# Mutating a helical minibinder against thiol peroxidase

The starting design was an 85-residue helical minibinder directed at thiol peroxidase. All structures and binding outcomes described here were predicted by computer, not measured.

Target sequence: MATITLQGNPIETNGNLPKTGEKAPDFSLAAIDLSRKSLADFEGKNLILNIFPSVDTGTCAASVKNFNKEAASLENTTILCISRDLPFAQSRFCGAEGIENVIMLSDYATGEFGKNYGLEITSGPLTGLHSRAIVIINTAGNVIYTEQVTETVNEPNYETALKAL

Starting binder sequence: GPVDAAFRRIEELAEEEDEKSNFIAFYLLAQLFLYFEDRGDRENLRRVREILEKMKKDPNMRKVIEKYFGEAAKEVERRLKEILN

Computed backbone of the complex, before any changes:
């Protein structure tokens, strides 16, 4: 259970992020084209999981745009932007903002990704949505970096995350 | 298809007895509203209206909507009336 805040007010998650050095838990998430994606779909790639509550907030939108900009310079790396937004909302956001270099994935249907990764918010006005986090998975499927963002309205540490590759 | 699956899931979440599921139900319905409004899809906007009406009759959903989404729900209703009436 992670200790985090929303505008300074304590909120809780259902667990903790996977630990560095461990095999990443699998997932089944909806892509914008409505196909289902799991770790096997990204075999052989480094994965940056950019996880957030909703594309409809300024901080979430900023994180997607930042990673979209950085993606072009990364070798053998795929960036997955993950929220509980419907794929339809993710598609609308990407069209409006010109997002082409990241893959939007949705946990809308079950919330199992948020639960298994220990990052589902369990108290306060964002209950049921994802907390803000970064998880990086190497080509062997092992977790090599995690960040549980303490204050939900703050951006993650982009530079620190990218240097972990 | 995928649209029908989304509507079905929203209704299932709305029928759960926990606040978290009910929160997500309205959250997703509002996203379908914006999506179909942007596309001018009147048929699916009618489905959004029908589900919203059902949610407002359910005491659990009504409390969640009032607690977290009061102004948003009023705006969705207003815009549905303008579009469909």
């Amino acid at each position: 259970m992670a200790t985090i805040t929303l505008q300074g007010n304590p909120i809780e998650t259902n667990g903790n992020l996977p630990k560095t050095g461990e095999k990443a838990p699998d997932f089944s998430l909806a892509a914008i084209d409505l196909s289902r994606k799991s770790l096997a779909d990204f075999e052989g790639k480094n994965l940056i999981l950019n996880i957030f509550p909703s594309v409809d907030t300024g901080t979430c939108a900023a994180s997607v745009k930042n990673f979209n900009k950085e993606a072009a310079s990364l070798e053998n790396t795929t960036i997955l932007c993950i929220s509980r937004d419907l794929p339809f909302a993710q598609s609308r956001f990407c069209g409006a903002e010109g997002i082409e270099n990241v893959i939007m994935l949705s946990d809308y249907a079950t919330g199992e990704f948020g639960k298994n990764y220990g990052l589902e918010i369990t108290s306060g006005p964002l209950t049921g949505l994802h907390s803000r986090a970064i998880v990086i998975i190497n080509t062997a499927g092992n977790v090599i970096y995690t960040e549980q963002v303490t204050e939900t309205v703050n951006e993650p540490n982009y530079e620190t995350a990218l240097k972990a590759l | 298809g995928p649209v029908d699956a989304a509507f079905r899931r929203i209704e299932e979440l709305a029928e759960e007895e926990d606040e978290k599921s009910n929160f997500i139900a309205f959250y997703l319905l509002a996203q379908l509203f914006l999506y179909f409004e942007d596309r001018g899809d009147r048929e699916n906007l009618r489905r959004v209206r029908e589900i919203l009406e059902k949610m407002k009759k359910d005491p659990n959903m009504r409390k969640v909507i009032e607690k977290y989404f009061g102004e948003a729900a009023k705006e969705v209703e207003r815009r549905l009336k303008e579009i469909l009436n």

Helix 2 of the binder made most of the contacts, lying across target loops that carry Arg84, Asp85, Leu86, Tyr108, Gly128 and Leu129 and reaching the target's helical Phe88. Helix 1 touched target Leu34, Phe88 and Ala109, while helix 4 met target Pro125. Each mutant was made from, and compared with, the best design so far, called the reference. All mutations were in the binder.

## Tyr27Phe

Tyr27, in helix 2, hydrogen-bonded to target Ser54 and Asp85 and rested against Leu129. The Tyr27Phe substitution was predicted to enhance affinity, and the mutant became the reference. The new ring packed against target Ser54, Thr57, Asp85 and Leu129, and binder Gln31 gained a hydrogen bond to target Asp56. The hydroxyl's bonds may not have repaid the cost of stripping away its water.

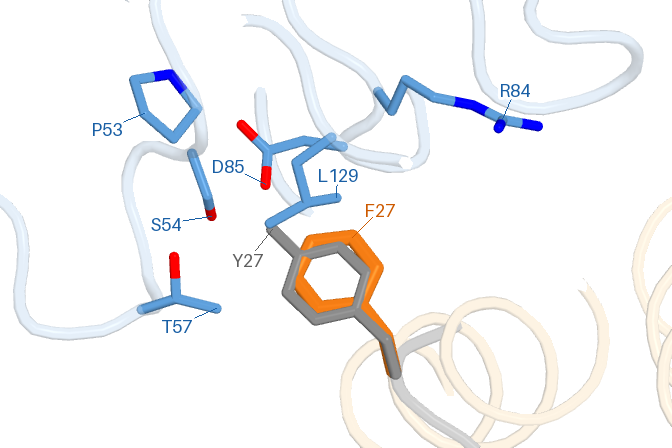
Tyr27Phe near target Ser54, Thr57, Asp85 and Leu129, with the old side chain gray, the new one orange and target residues blue. Throughout, dashed lines are the polar contacts of just the one model drawn; the text follows the consensus of the predictions, so the two can differ.

## Tyr35Arg and Asp38Glu

Further along helix 2, Tyr35 lay against target Phe88 and Asp38 grazed target Arg92. On this prediction, Tyr35Arg with Asp38Glu would make binding much weaker. The mutant could not be placed reliably on the target. Trading an aromatic ring for a charge beside Phe88 was a plausible cause, but the mutations were not tested separately.

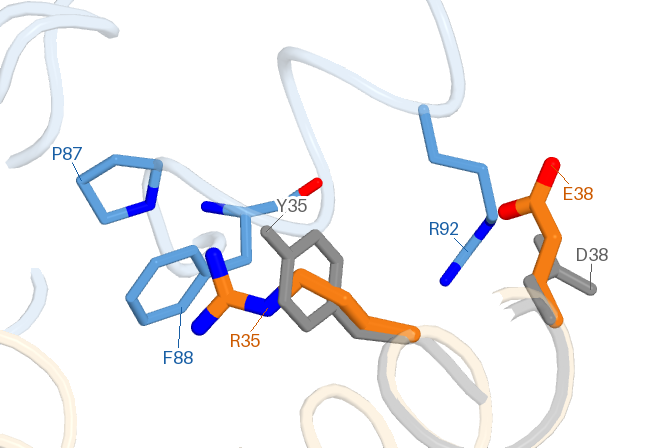
Tyr35Arg and Asp38Glu, overlaid on the reference's pose, near target Pro87, Phe88 and Arg92.

## Ile24Phe and Leu28Tyr

Ile24 touched target Arg84, Gly128 and Leu129, while Leu28, a helical turn away, touched target Leu86 and Tyr108. Together, Ile24Phe and Leu28Tyr left the design a much stronger predicted binder, and both were carried forward. The rings kept those partners, and Tyr28 added hydrogen bonds to the backbone of target Arg84 and Tyr108. In helix 1, Ala6 met target Phe88, while Arg9 lost its packing on target Tyr108 and Ala109. Fuller packing and the new bonds probably helped, though neither mutation could be credited alone.

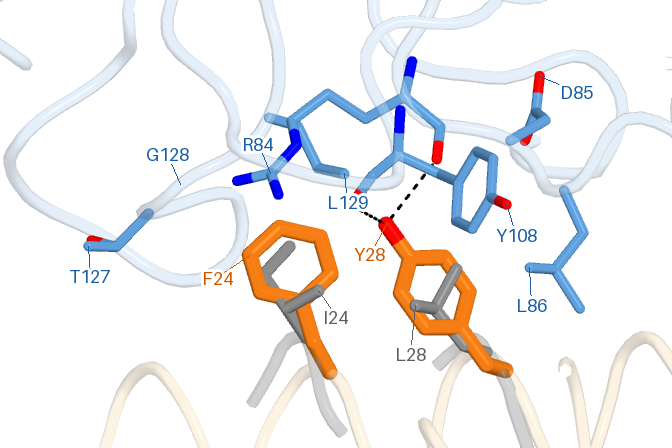
Ile24Phe and Leu28Tyr near target Arg84, Leu86, Tyr108, Gly128 and Leu129.

## Lys20Leu and Leu32Val

In helix 2, Lys20 formed a salt bridge with target Glu120, and Leu32 nestled against target Leu86 and Phe88. One would expect the double mutant to bind far more weakly than the reference. Leu20 touched target Thr127 but could not form the salt bridge, and the shorter Val32 scarcely reached Leu86 and Phe88. Either loss might have been responsible.

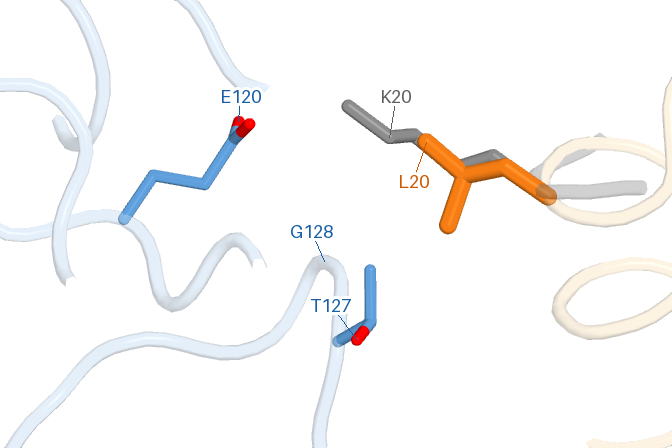
Lys20Leu near target Glu120, Thr127 and Gly128.

## Val3Gly

Val3, near the start of helix 1, packed against target Phe88. With Val3Gly, predicted binding got much worse. Lacking a side chain, glycine made only marginal contact with the ring. The mutation probably removed useful hydrophobic cover, and glycine's flexibility may also have loosened the helix.

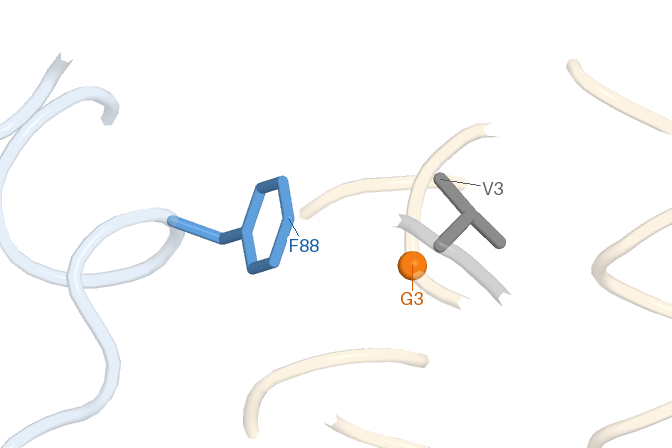
Val3Gly near target Phe88.

## Gln31Asp

Gln31, in helix 2, hydrogen-bonded to target Asp56, Asp85 and the backbone of Leu86, and also touched Ala89. The Gln31Asp substitution was predicted to reduce affinity sharply. Asp31 kept the backbone bond but lost those to the aspartates, and binder Tyr28 lost its bond to the backbone of target Arg84. Repulsion was the likely cause: an amide able to donate hydrogen bonds had become a negative charge among negative charges.

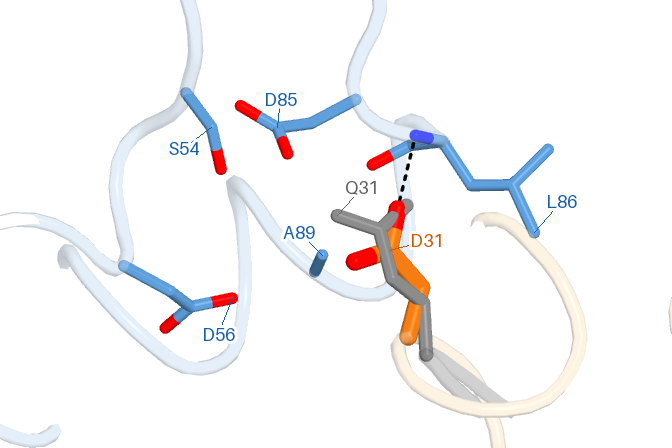
Gln31Asp near target Asp56, Asp85, Leu86 and Ala89.

## Val3Thr and Leu32Phe

Val3 and Leu32 both touched target Phe88, with Leu32 also meeting Leu86. On this prediction, Val3Thr with Leu32Phe would make binding weaker. Phe32 kept both partners, but Thr3 only brushed Phe88, and binder Ala6 lost contact with it. A polar group at position 3 or extra bulk at 32 could have disturbed this hydrophobic cluster.

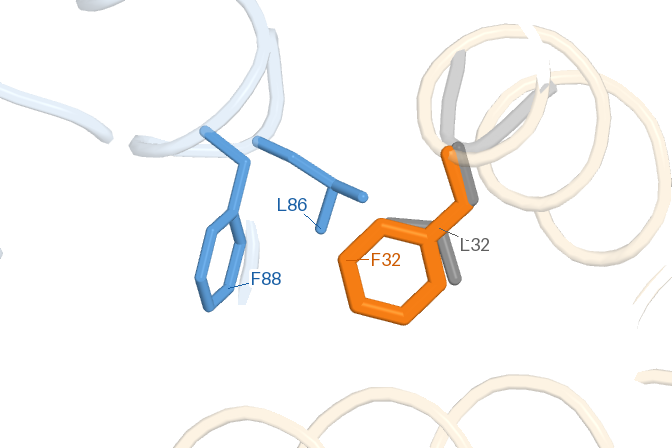
Leu32Phe near target Leu86 and Phe88.

## Pro2Ile and Leu34Ala

Pro2, in helix 1, rested on the target's Leu34, a strand residue; the binder's own Leu34, in helix 2, lay against target Arg92. Pro2Ile with Leu34Ala left the design a much weaker predicted binder. Ile2 kept its partner and added target Phe88, while Ala34 still touched Arg92. These contacts did not explain the decline.

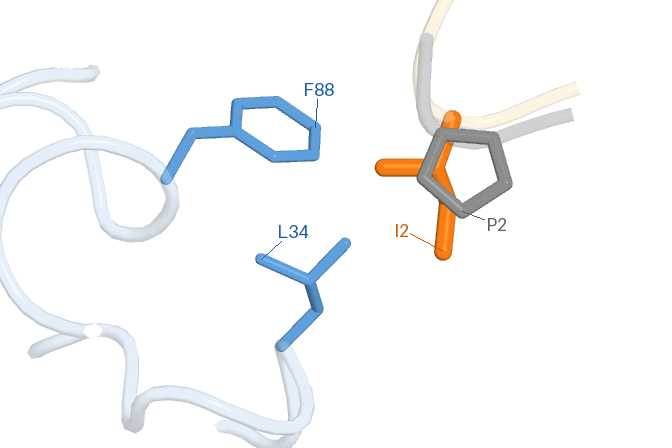
Pro2Ile near target Leu34 and Phe88.

## Phe24Thr and Tyr68Phe

Phe24 packed against target Arg84, Gly128 and Leu129, and Tyr68, in helix 4, against target Pro125. One would expect this mutant to bind far less tightly than the reference. Phe68 stayed on Pro125, joined by binder Phe23, but Thr24 held no lasting contact with the target. The vacated space at 24 was the likelier cause, though this pair alone could not establish that.

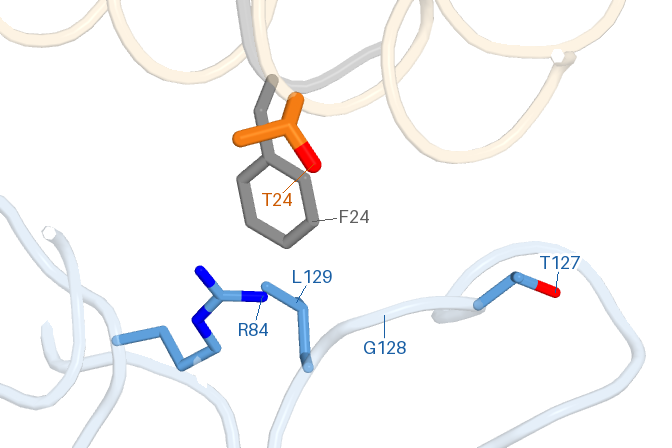
Phe24Thr near target Arg84, Gly128 and Leu129.

## Lys20Arg

Lys20 paired with target Glu120 in the reference. When it came to Lys20Arg, predicted binding stayed about where it was, and lysine was retained. Arginine preserved the salt bridge while lying near the like-charged target Lys115. Either positive side chain apparently served.

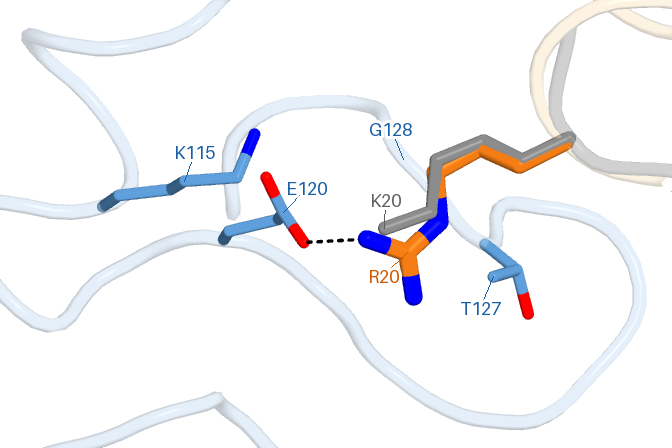
Lys20Arg near target Lys115 and Glu120.

## Tyr68Ile

The ring of Tyr68 rested on target Pro125. The Tyr68Ile substitution was predicted to enhance affinity, and this mutant became the reference. Ile68 hardly touched Pro125, but binder Lys20 now packed against target Gly128, and binder Phe23 against target Leu129. The smaller side chain may have let helix 2 settle more closely onto this loop.

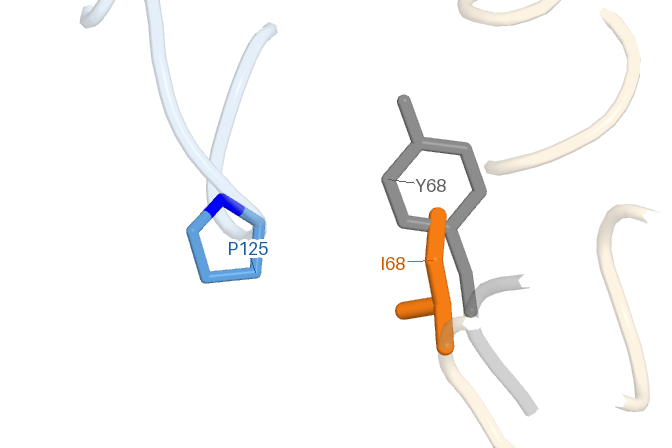
Tyr68Ile near target Pro125.

## Phe24Thr

Phe24, still against target Arg84, Gly128 and Leu129, was next mutated alone. On this prediction, Phe24Thr would make binding much weaker. Thr24 again found no steady partner, and binder Asp38 lost contact with target Arg92, although Tyr28 regained a bond to the backbone of target Tyr108. This mutation thus sufficed for a large loss, probably because threonine was too small and polar to fill the site.

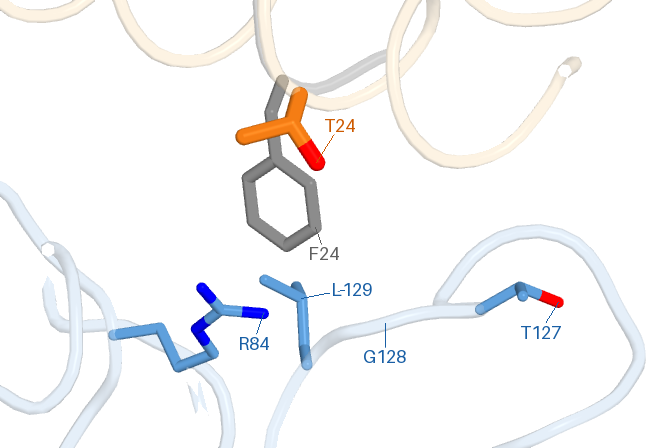
Phe24Thr near target Arg84, Thr127, Gly128 and Leu129.

## Tyr28Ile and Leu34Trp

Tyr28 bonded to the backbone of target Arg84 and packed against Leu86 and Tyr108, while binder Leu34 touched target Arg92. Tyr28Ile with Leu34Trp left the design a far weaker predicted binder. No trustworthy bound arrangement emerged, so new contacts could not be assigned. Isoleucine could not supply tyrosine's hydrogen bond, and tryptophan may have crowded Arg92, but their effects were inseparable.

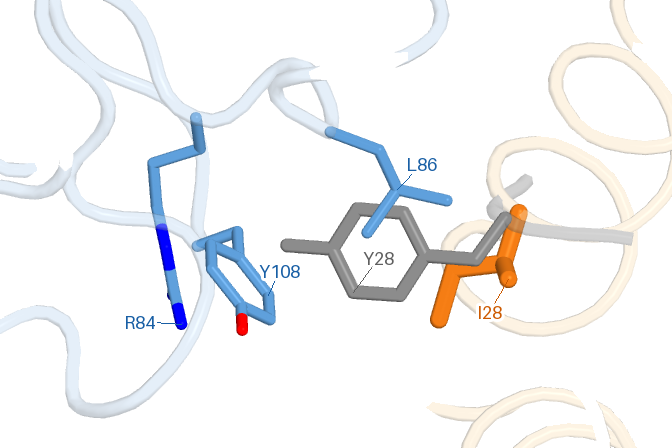
Tyr28Ile near target Arg84, Leu86 and Tyr108.

## Pro2Ile

Pro2, which rested on target Leu34, was now mutated by itself. One would expect the Pro2Ile mutant to bind more weakly than the reference. Ile2 again reached target Leu34 and Phe88, while binder Asp38 lost contact with target Arg92. Proline often suits the start of a helix, which may have mattered more than the added contact. The steeper fall in the earlier pairing hinted that Leu34Ala also carried a cost, though the references differed.

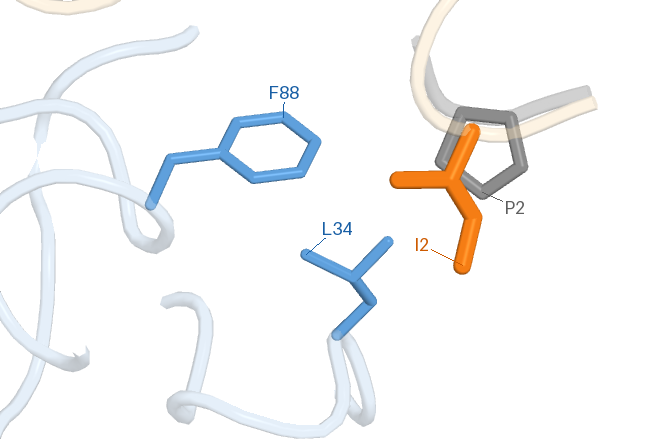
Pro2Ile near target Leu34 and Phe88.

## Leu32Trp

Leu32 sat against target Leu86 and Phe88. With Leu32Trp, predicted binding got much worse. The mutant had no dependable position on the target, plausibly because the indole ring was too large for the space. The mutants carrying valine or phenylalanine here had also fared worse, albeit with other mutations present, consistent with a site sized for leucine.

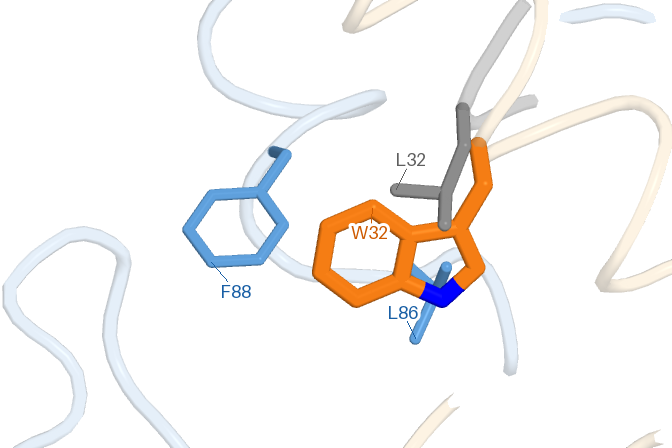
Leu32Trp near target Leu86 and Phe88.

## Phe23Tyr and Tyr35Phe

In helix 2, Phe23 lay against target Leu129 and Tyr35 against target Phe88. These substitutions together were predicted to reduce affinity. Phe35 stayed on Phe88, but Tyr23 only skimmed target Pro125, Thr127 and Leu129. Binder Phe27 and Asp38 also lost contact with target Ser54 and Arg92, respectively. The hydroxyl added at 23 may have disrupted packing, although removing the one at 35 could also have mattered.

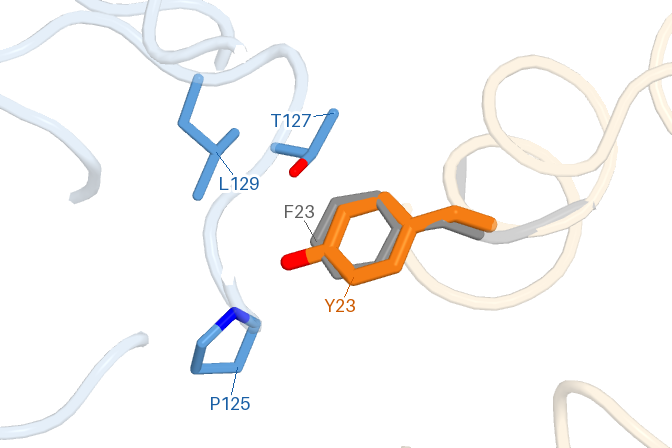
Phe23Tyr near target Pro125, Thr127 and Leu129.

## What the target wants from a binder

The best design combined Ile24Phe, Tyr27Phe, Leu28Tyr and Tyr68Ile. Its interface was modelled with confidence, and it was predicted to bind far better than the starting design.

Final binder sequence: GPVDAAFRRIEELAEEEDEKSNFFAFFYLAQLFLYFEDRGDRENLRRVREILEKMKKDPNMRKVIEKIFGEAAKEVERRLKEILN

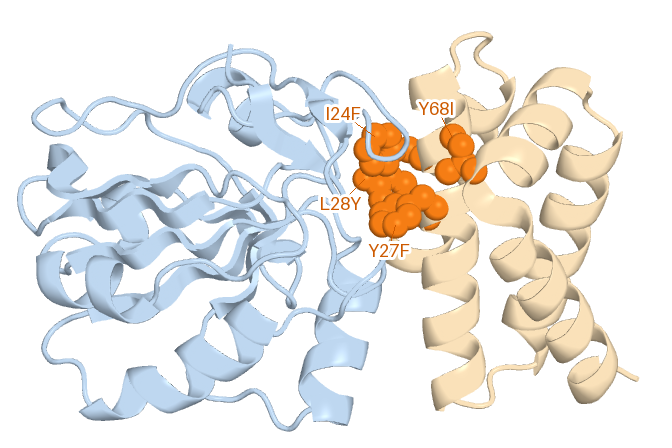
The final complex, with the target pale blue, the binder pale orange and side chains that differ from the start as orange spheres.

The predictions favored an interface carried by aromatic residues on helix 2: Phe24 against target Arg84, Gly128 and Leu129, Phe27 against Ser54 and Leu129, and Tyr28 against Leu86 and Tyr108, bonding to the Arg84 backbone. Target Phe88 was best served by Val3 and Leu32, with Tyr35 alongside. Polar sites favored complementary partners, namely neutral Gln31 beside target Asp56 and Asp85, and lysine or arginine at 20 opposite target Glu120. At the edges, proline was preferred to isoleucine at 2, and isoleucine to tyrosine at 68.

The same predictions argued against a negative charge at 31, a small polar residue at 24, glycine at 3 and tryptophan at 32. They favored side chains matched to each site in size and charge over simply adding bulk or hydrogen bonds.